# Designing an antibody Fv against a putative pre-16S rRNA nuclease

The target is a putative pre-16S rRNA nuclease from Planctomycetota: MRFLAVDFGEKRTGLAVCDEKETMAFPLTVLEGQGGLANRIAKIAKEEQAQGFVMGLPLNMDGTEGDRAARVRHFTEKLSQVTDLPVFFHDERLSSFEAENKLAGHLTRKKKKKHLDAVAAAGILESFLQKRREMPED

The starting Fv, numbered sequentially along each chain: VH: QITLKESGPTLVKPTQTLTLTCTVSGFSLKYRSINWIRQPPGKALEWLGVIKLRGKKRYNAAFMSRLTITKDNSKNQVVLTMNNMDPVDTATYYCARAYNPSTSGSFDYWGQGTLVTVSS VL: DIQMTQSPSSLSASVGDRVTITCKASQDIRNYLAWYQQKPGKAPKLLIYDASYRKTGVPDRFSGSGYGTDFTFTISSLQPEDIATYFCQQGSRLPLTFGQGTKLEIK

In silico complex, binder last:
């Protein structure tokens, strides 16, 4: 399944995509602001031929949900109103630090600054793909 | 507009096979799981089973020996087949869509339901 | 199977009252709990998902809380249109199971 990962932020939202075979995550782009954000993400998902979304879910240290998780869920409900693609939540505490460093290491210094949020989204997606390989579900 | 609608016979004789069709509109069966749930008169809802977006099926063990769920994505249809009907199977039968963005089995859209009476 | 037990089985209250319904799971279900409203002759309507989150379009007088085995559903100020049966549903383990329902009536 080709996923579009979303690292939702109030100022900037990072996007990443994987191949249909789920072998690797790639940073895609960063969206600025919240104006029409759900529609903009749905349009990109269609252009990328994504088959589902992976939403990073920022949990508290004890695994409970706080204000940041509530904001992600509220946004995700808006996204679900403009697209019928399935949404998968992934615990951001599980994101792959090594995958983020590897992806960042392939960028120039100028591109690193510009793409940091997209690299974070790719880390979320890589962590999600690793978990799917360990516990495959439909 | 998202809709689900159950269709099929409303009266079935004991031992006969029930076949119900859930027709969906406003979304794709490629991207949503469809569940079958029934409600006997005056009783709690009972989950029967699910067909997931890639075709994997899970059944309630209490009904597993006589229950089949299939789908045809191109026809927007999910079909419930239940063998060897008995008067205790009299219920309103619903198809329901798994809620997204929920991470666990809740149902955001339900069909209107169809009452199936099993009697001689 | 996980049993879902609601209290009370029926409830009579006045418009403007705060109404509380509880649901207890026989095993830990984390926050995998939904609340539904069902009016006579109608399909259930999802109000609350994942224990505490309102579905879009649900009035803010409806709320849910809880984690683990003990869950609470609240109507902060009862309205005449809230006459219905309410039930919880767990989504943690198959088979998915429902509470027996709480019938809510206006005095």
């Amino acid at each position: 399944m080709r996923f579009l990962a979303v690292d939702f932020g109030e100022k900037r939202t990072g996007l990443a995509v994987c191949d249909e075979k789920e072998t690797m995550a790639f940073p895609l782009t960063v969206l600025e602001g919240q104006g029409g954000l759900a529609n903009r993400i749905a349009k990109i998902a269609k252009e990328e031929q994504a088959q589902g979304f992976v939403m990073g879910l920022p949990l508290n240290m004890d695994g409970t949900e706080g204000d940041r998780a509530a904001r992600v869920r509220h946004f995700t409900e808006k996204l679900s109103q403009v697209t019928d693609l399935p949404v998968f939540f992934h615990d951001e505490r599980l994101s792959s630090f090594e995958a983020e460093n590897k992806l960042a290491g392939h960028l120039t210094r100028k591109k690193k600054k510009k793409h940091l949020d997209a690299v974070a989204a790719a880390g979320i997606l890589e962590s999600f793909l690793q978990k799917r390989r360990e516990m495959p579900e439909d | 507009q998202i809709t689900l609608k159950e269709s099929g016979p409303t009266l079935v004789k004991p031992t006969q096979t029930l076949t119900l069709t859930c027709t969906v509109s406003g979304f794709s069966l490629k991207y949503r799981s469809i569940n079958w749930i029934r409600q006997p008169p005056g009783k709690a809802l009972e989950w029967l089973g699910v067909i997931k977006l890639r075709g994997k099926k899970r059944y309630n063990a209490a009904f597993m020996s006589r229950l089949t769920i299939t789908k045809d994505n191109s026809k927007n249809q999910v079909v419930l087949t239940m063998n060897n009907m008995d008067p205790v199977d009299t219920a309103t039968y619903y198809c329901a869509r798994a809620y997204n963005p929920s991470t666990s089995g809740s149902f955001d859209y339900w069909g209107q339901g169809t009452l199936v009476t099993v009697s001689s | 199977d996980i049993q879902m037990t609601q209290s009370p089985s029926s409830l009579s209250a006045s418009v403007g009252d705060r109404v509380t319904i509880t649901c207890k799971a026989s095993q830990d279900i984390r926050n995998y709990l939904a609340w539904y409203q069902q009016k006579p002759g109608k399909a259930p309507k999802l109000l609350i998902y994942d224990a505490s989150y309102r579905k879009t379009g649900v009035p803010d007088r409806f709320s849910g809380s809880g984690y683990g085995t003990d869950f609470t559903f609240t109507i902060s100020s009862l309205q005449p249109e809230d006459i219905a049966t309410y039930f919880c549903q767990q989504g943690s383990r198959l088979p998915l199971t429902f509470g027996q329902g709480t019938k809510l009536e206006i005095k």

All structures and binding outcomes here are computational predictions, not measurements.

## CDR-H3 and CDR-L2

Would swapping the starting design for the heavy-chain G105R variant improve predicted binding? Yes, a large improvement, and it becomes the incumbent, the design on which further changes are made.

Gly105 in CDR-H3 has no stable contact with the target, and arginine only grazes target Glu137. Meanwhile, heavy-chain Arg54 stops packing against target Asp138, and heavy-chain Tyr99 loses its hydrogen bond to target Glu77. These contacts do not explain the gain, though attraction to the target's acidic tail or a stiffer loop might contribute.

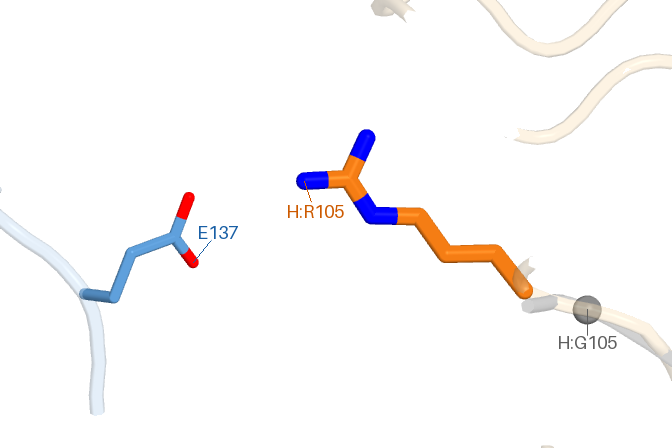
Heavy-chain G105R beside target Glu137, with the old side chain in gray, the new one in orange and target residues in blue. In every panel, a dashed line is a polar contact in that particular model; the text counts only contacts that most of the models share.

How does heavy-chain P101L rate as a change to binding? Beneficial, the prediction says, and it is carried forward.

Pro101 rests on Val87 and Phe89 in a target strand. Leucine instead lies against Thr76, Glu77 and Ser80 in a target helix. Its backbone forms a hydrogen bond with target Arg73, as does heavy-chain Thr103. A longer nonpolar side chain on a less constrained backbone plausibly lets CDR-H3 settle against the helix.

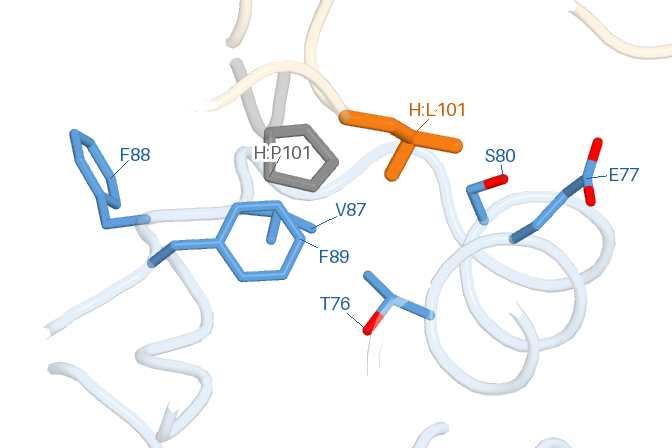
Heavy-chain P101L with target Thr76, Glu77, Ser80, Val87 and Phe89.

How should the light-chain Y53W variant rank against the incumbent in predicted binding? Above it, so it takes over.

Tyr53 in CDR-L2 hydrogen-bonds to target Glu65 and packs against Glu65, Ala70 and Arg73. Tryptophan gives up Glu65, keeps the other two and reaches target His74. Elsewhere, heavy-chain Lys52 gains a salt bridge to target Glu137, while heavy-chain Leu101 and Thr103 lose their hydrogen bonds to target Arg73. Broader aromatic coverage of the helix may outweigh the lost bonds.

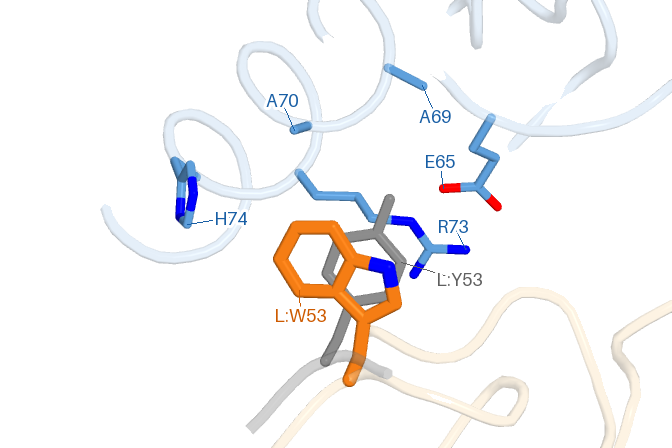
Light-chain Y53W with target Glu65, Ala70, Arg73 and His74.

## Across the heavy-chain loops

Would trading the incumbent for the heavy-chain K56W/T103I variant improve predicted binding? Yes, an improvement, and both changes are kept.

Lys56 in CDR-H2 hydrogen-bonds to the backbone of target Pro136, whereas tryptophan finds no lasting partner in this design. At heavy-chain position 103, threonine and isoleucine both lean on target Phe89. The more hydrophobic isoleucine may suit that ring better, but the changes arrive together, so neither can take the credit.

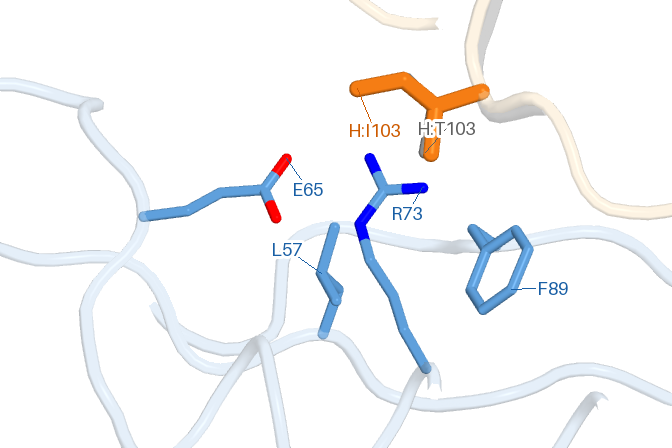
Heavy-chain T103I with target Leu57, Glu65, Arg73 and Phe89.

How does heavy-chain L101Y rate as a modification? Very harmful to predicted binding, so leucine stays.

Leu101 sits against target Thr76 and Glu77, while tyrosine meets Thr76, Ser80 and Val87. Heavy-chain Arg32 loses its hydrogen bond to the backbone of target Asp84, and heavy-chain Asn100 loses both its bond and its packing with target Val87. The ring seems too bulky to fit without disturbing other contacts.

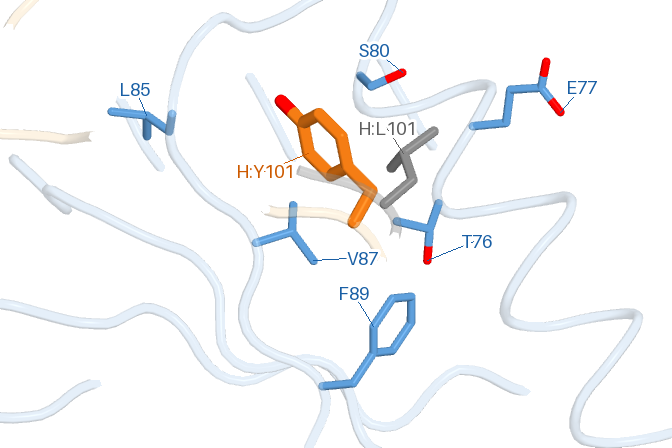
Heavy-chain L101Y with target Thr76, Glu77, Ser80 and Val87.

Where should the heavy-chain L101V variant rank in predicted binding? Far below the incumbent, which stands.

Leucine's packing against target Thr76 and Glu77 gives way to glancing contacts with those residues and with target Arg73, Ser80 and Phe89. Valine is also hydrophobic, but it is shorter and branches next to the backbone. Reach and shape therefore appear to matter here.

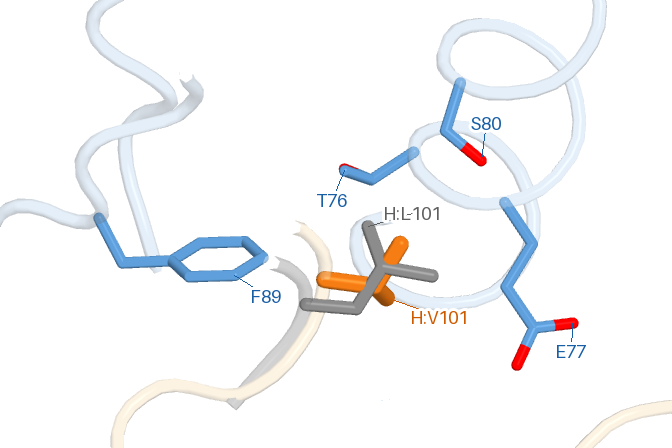
Heavy-chain L101V with target Thr76, Glu77, Ser80 and Phe89.

Would switching to the heavy-chain R54K variant improve predicted binding? No, it is a lateral move, and the incumbent remains.

Arg54 in CDR-H2 packs against target Met1 and forms a salt bridge with target Glu22, but it also lies near the like-charged target Arg132. Lysine retains only the Met1 contact. Losing an attraction and a repulsion together may roughly cancel out.

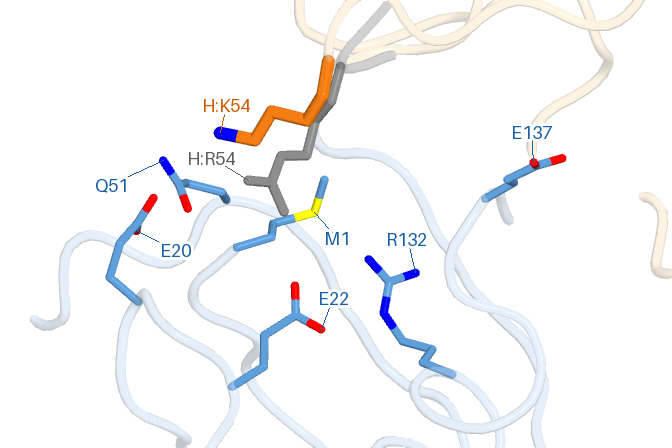
Heavy-chain R54K with target Met1, Glu22 and Arg132.

How does heavy-chain L101V/I103L rate as a pair of changes? Severely harmful, by prediction, and neither is adopted.

In the incumbent, Leu101 contacts target Thr76 and Glu77, and Ile103 contacts target Phe89. The variant cannot be placed reliably on the target, so its contacts are unknown. L101V alone is already a large setback, which leaves the effect of I103L unresolved.

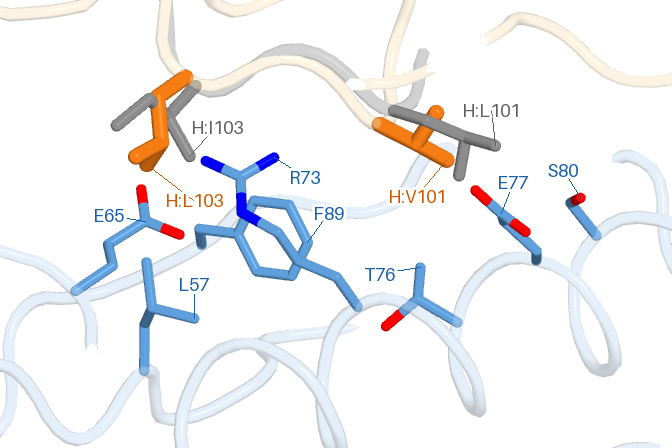
Heavy-chain L101V/I103L with target Arg73, Thr76, Glu77, Ser80 and Phe89.

How should the heavy-chain N100F variant rank in predicted binding? Level with the incumbent, which keeps its place.

Asn100 packs against target Pro86 and Val87 and hydrogen-bonds to the Val87 backbone. Phenylalanine's side chain cannot make that bond, but it preserves the packing and adds target Ser80. The extra surface may compensate for the polar contact.

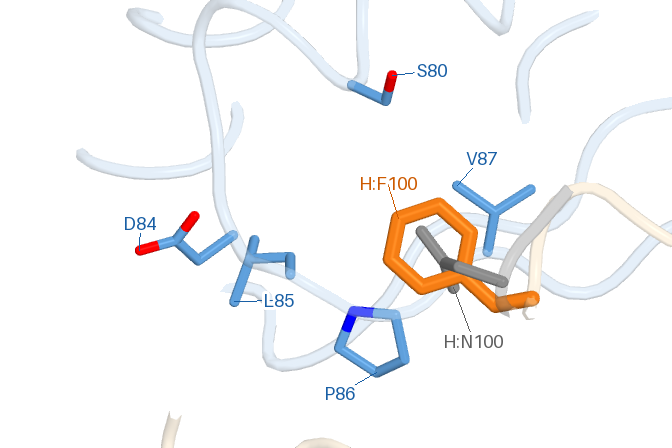
Heavy-chain N100F with target Ser80, Pro86 and Val87.

Would replacing the incumbent with the heavy-chain L53N variant improve predicted binding? No, a large setback, and the change is dropped.

Leu53 in CDR-H2 rests on target Pro86, while asparagine makes no persistent contact. Heavy-chain Tyr31 and Arg32 also lose their respective packing and backbone bond with target Asp84. Tyr31 picks up target Gln51, and heavy-chain Leu101 picks up target Val87. A polar amide is probably a poor match for proline's nonpolar ring, allowing nearby loops to shift.

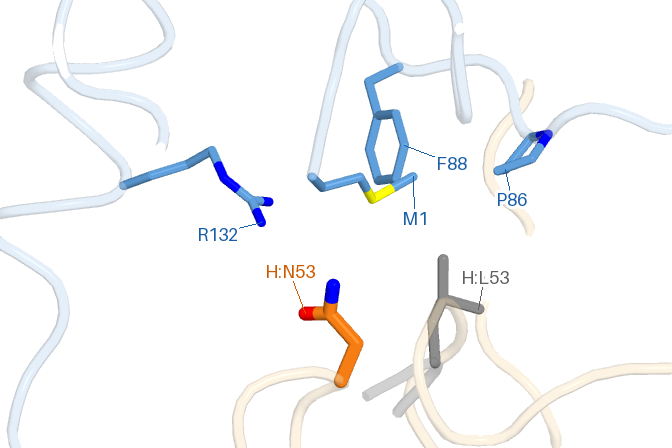
Heavy-chain L53N with target Met1, Pro86, Phe88 and Arg132.

How does heavy-chain R32W rate as a change to binding? Very harmful in the prediction, so arginine is retained.

Arg32 in CDR-H1 hydrogen-bonds to the backbone of target Asp84, a residue that tryptophan merely brushes. Heavy-chain Tyr31 trades target Asp84 and Leu85 for Gln51, heavy-chain Lys52 comes off target Asp138, and heavy-chain Leu101 gains target Val87. A flexible, positive hydrogen-bond donor seems to suit this acidic spot better than a rigid ring.

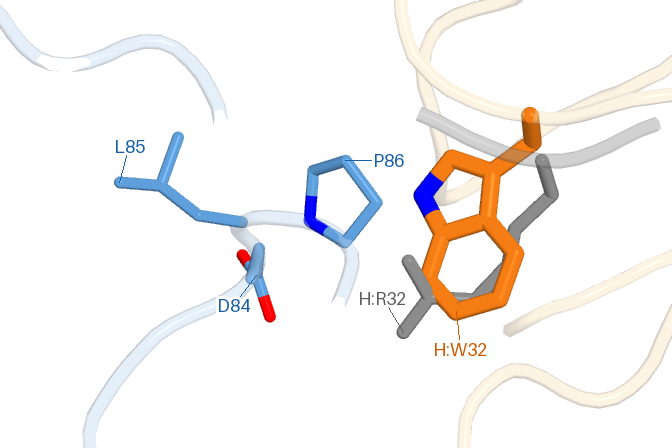
Heavy-chain R32W with target Asp84, Leu85 and Pro86.

## The light-chain surface and CDR-H3

Where should the light-chain Y49E variant rank in predicted binding? Far below the incumbent, so it is set aside.

Framework residue Tyr49 only skims target Arg73, whereas glutamate forms a salt bridge with it. Heavy-chain Asn100 loses its bond and packing with target Val87, which heavy-chain Leu101 now contacts. The new bridge may not repay the cost of burying a charge beside light-chain Asp50, or the tyrosine may support neighboring loops.

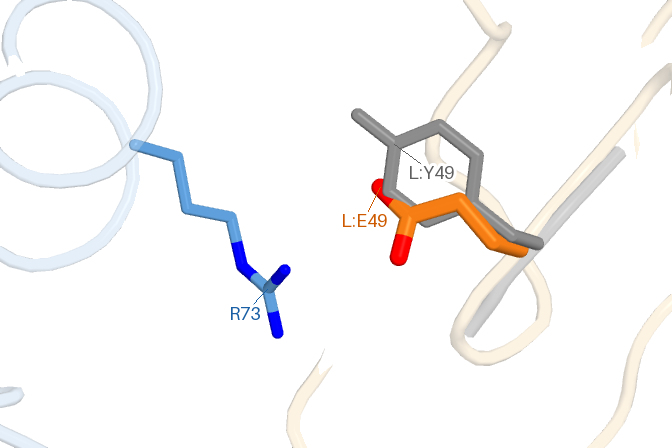
Light-chain Y49E with target Arg73.

Would swapping the incumbent for the light-chain R30G variant improve predicted binding? No, it is a sideways step, and arginine stays.

Arg30 in CDR-L1 makes only faint contact with target Leu59 and Gly63, and glycine has no regular partner. Elsewhere, heavy-chain Arg58 gains a salt bridge to target Glu137. The deleted side chain appears to contribute little in this design.

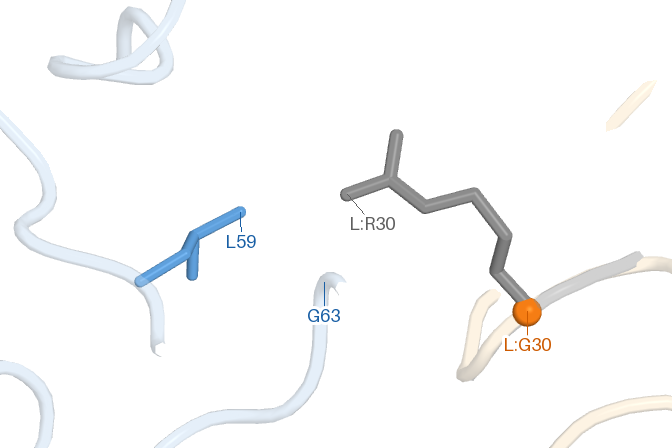
Light-chain R30G with target Leu59 and Gly63.

How does heavy-chain L101V/light-chain W53Y rate as a modification? Strongly harmful to predicted binding, and the incumbent holds.

Here valine packs against target Thr76 and Glu77, as leucine does, and its backbone bonds to target Arg73. Tyrosine keeps tryptophan's contacts with target Ala70 and Arg73 and regains its bond and packing with Glu65. Heavy-chain Tyr99 also bonds to target Glu77, and heavy-chain Ile103 meets target Arg73. These added contacts do not explain the loss, but it agrees with the earlier single changes favoring leucine and tryptophan.

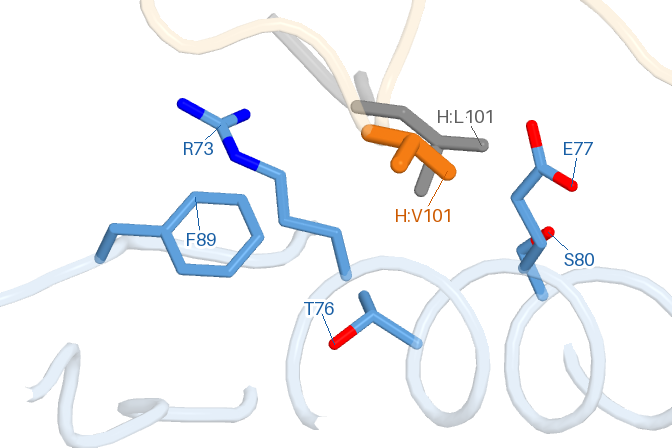
Heavy-chain L101V with target Arg73, Thr76, Glu77, Ser80 and Phe89.

How should the heavy-chain A98Q variant rank in predicted binding? Above the incumbent, which it replaces.

Neither alanine nor glutamine at this CDR-H3 position touches the target consistently, so direct contacts offer no explanation. An effect on the loop's shape is one possibility.

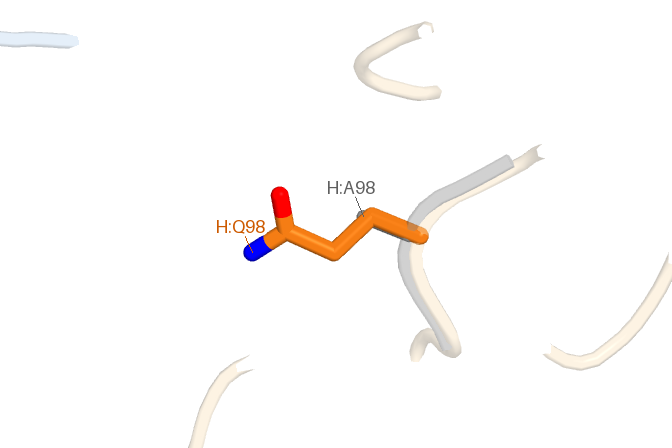
Heavy-chain A98Q, with no target residue near enough to be drawn.

## The interface as a whole

The best design overall carries heavy-chain K56W/A98Q/P101L/T103I/G105R and light-chain Y53W. It ranks far above the start in predicted binding, and its interface is modelled with confidence.

Its sequence is: VH: QITLKESGPTLVKPTQTLTLTCTVSGFSLKYRSINWIRQPPGKALEWLGVIKLRGWKRYNAAFMSRLTITKDNSKNQVVLTMNNMDPVDTATYYCARQYNLSISRSFDYWGQGTLVTVSS VL: DIQMTQSPSSLSASVGDRVTITCKASQDIRNYLAWYQQKPGKAPKLLIYDASWRKTGVPDRFSGSGYGTDFTFTISSLQPEDIATYFCQQGSRLPLTFGQGTKLEIK

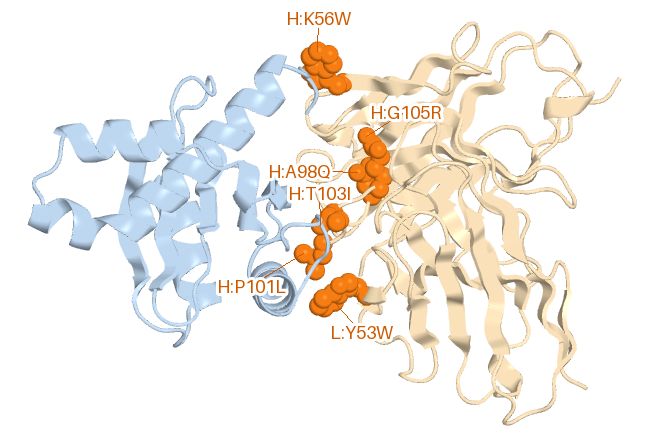
The final complex, with the target in pale blue, the binder in pale orange and side chains that differ from the start as orange spheres.

Along the target helix from Ala70 to Ser80, the predictions favor well-fitted packing. Heavy-chain position 101 does better with leucine than with proline, valine or tyrosine. Light-chain position 53 prefers tryptophan, which covers target Ala70, Arg73 and His74, while light-chain Asp50 pairs with Arg73.

From target Asp84 to Phe89, they favor a positive hydrogen-bond donor at heavy-chain position 32 and a nonpolar side chain at heavy-chain position 53, against Pro86. Heavy-chain Tyr31 and Ile103 add packing, though neither is tested alone, and heavy-chain position 100 accepts asparagine or phenylalanine. Heavy-chain Arg105 and Gln98 are also favored, for reasons the contacts leave open.

The predictions argue against a bulky ring at heavy-chain position 32 or 101, a short polar residue at heavy-chain position 53, and an acid at light-chain position 49. An extra salt bridge or hydrogen bond is not, by itself, a reason to expect better binding to this target.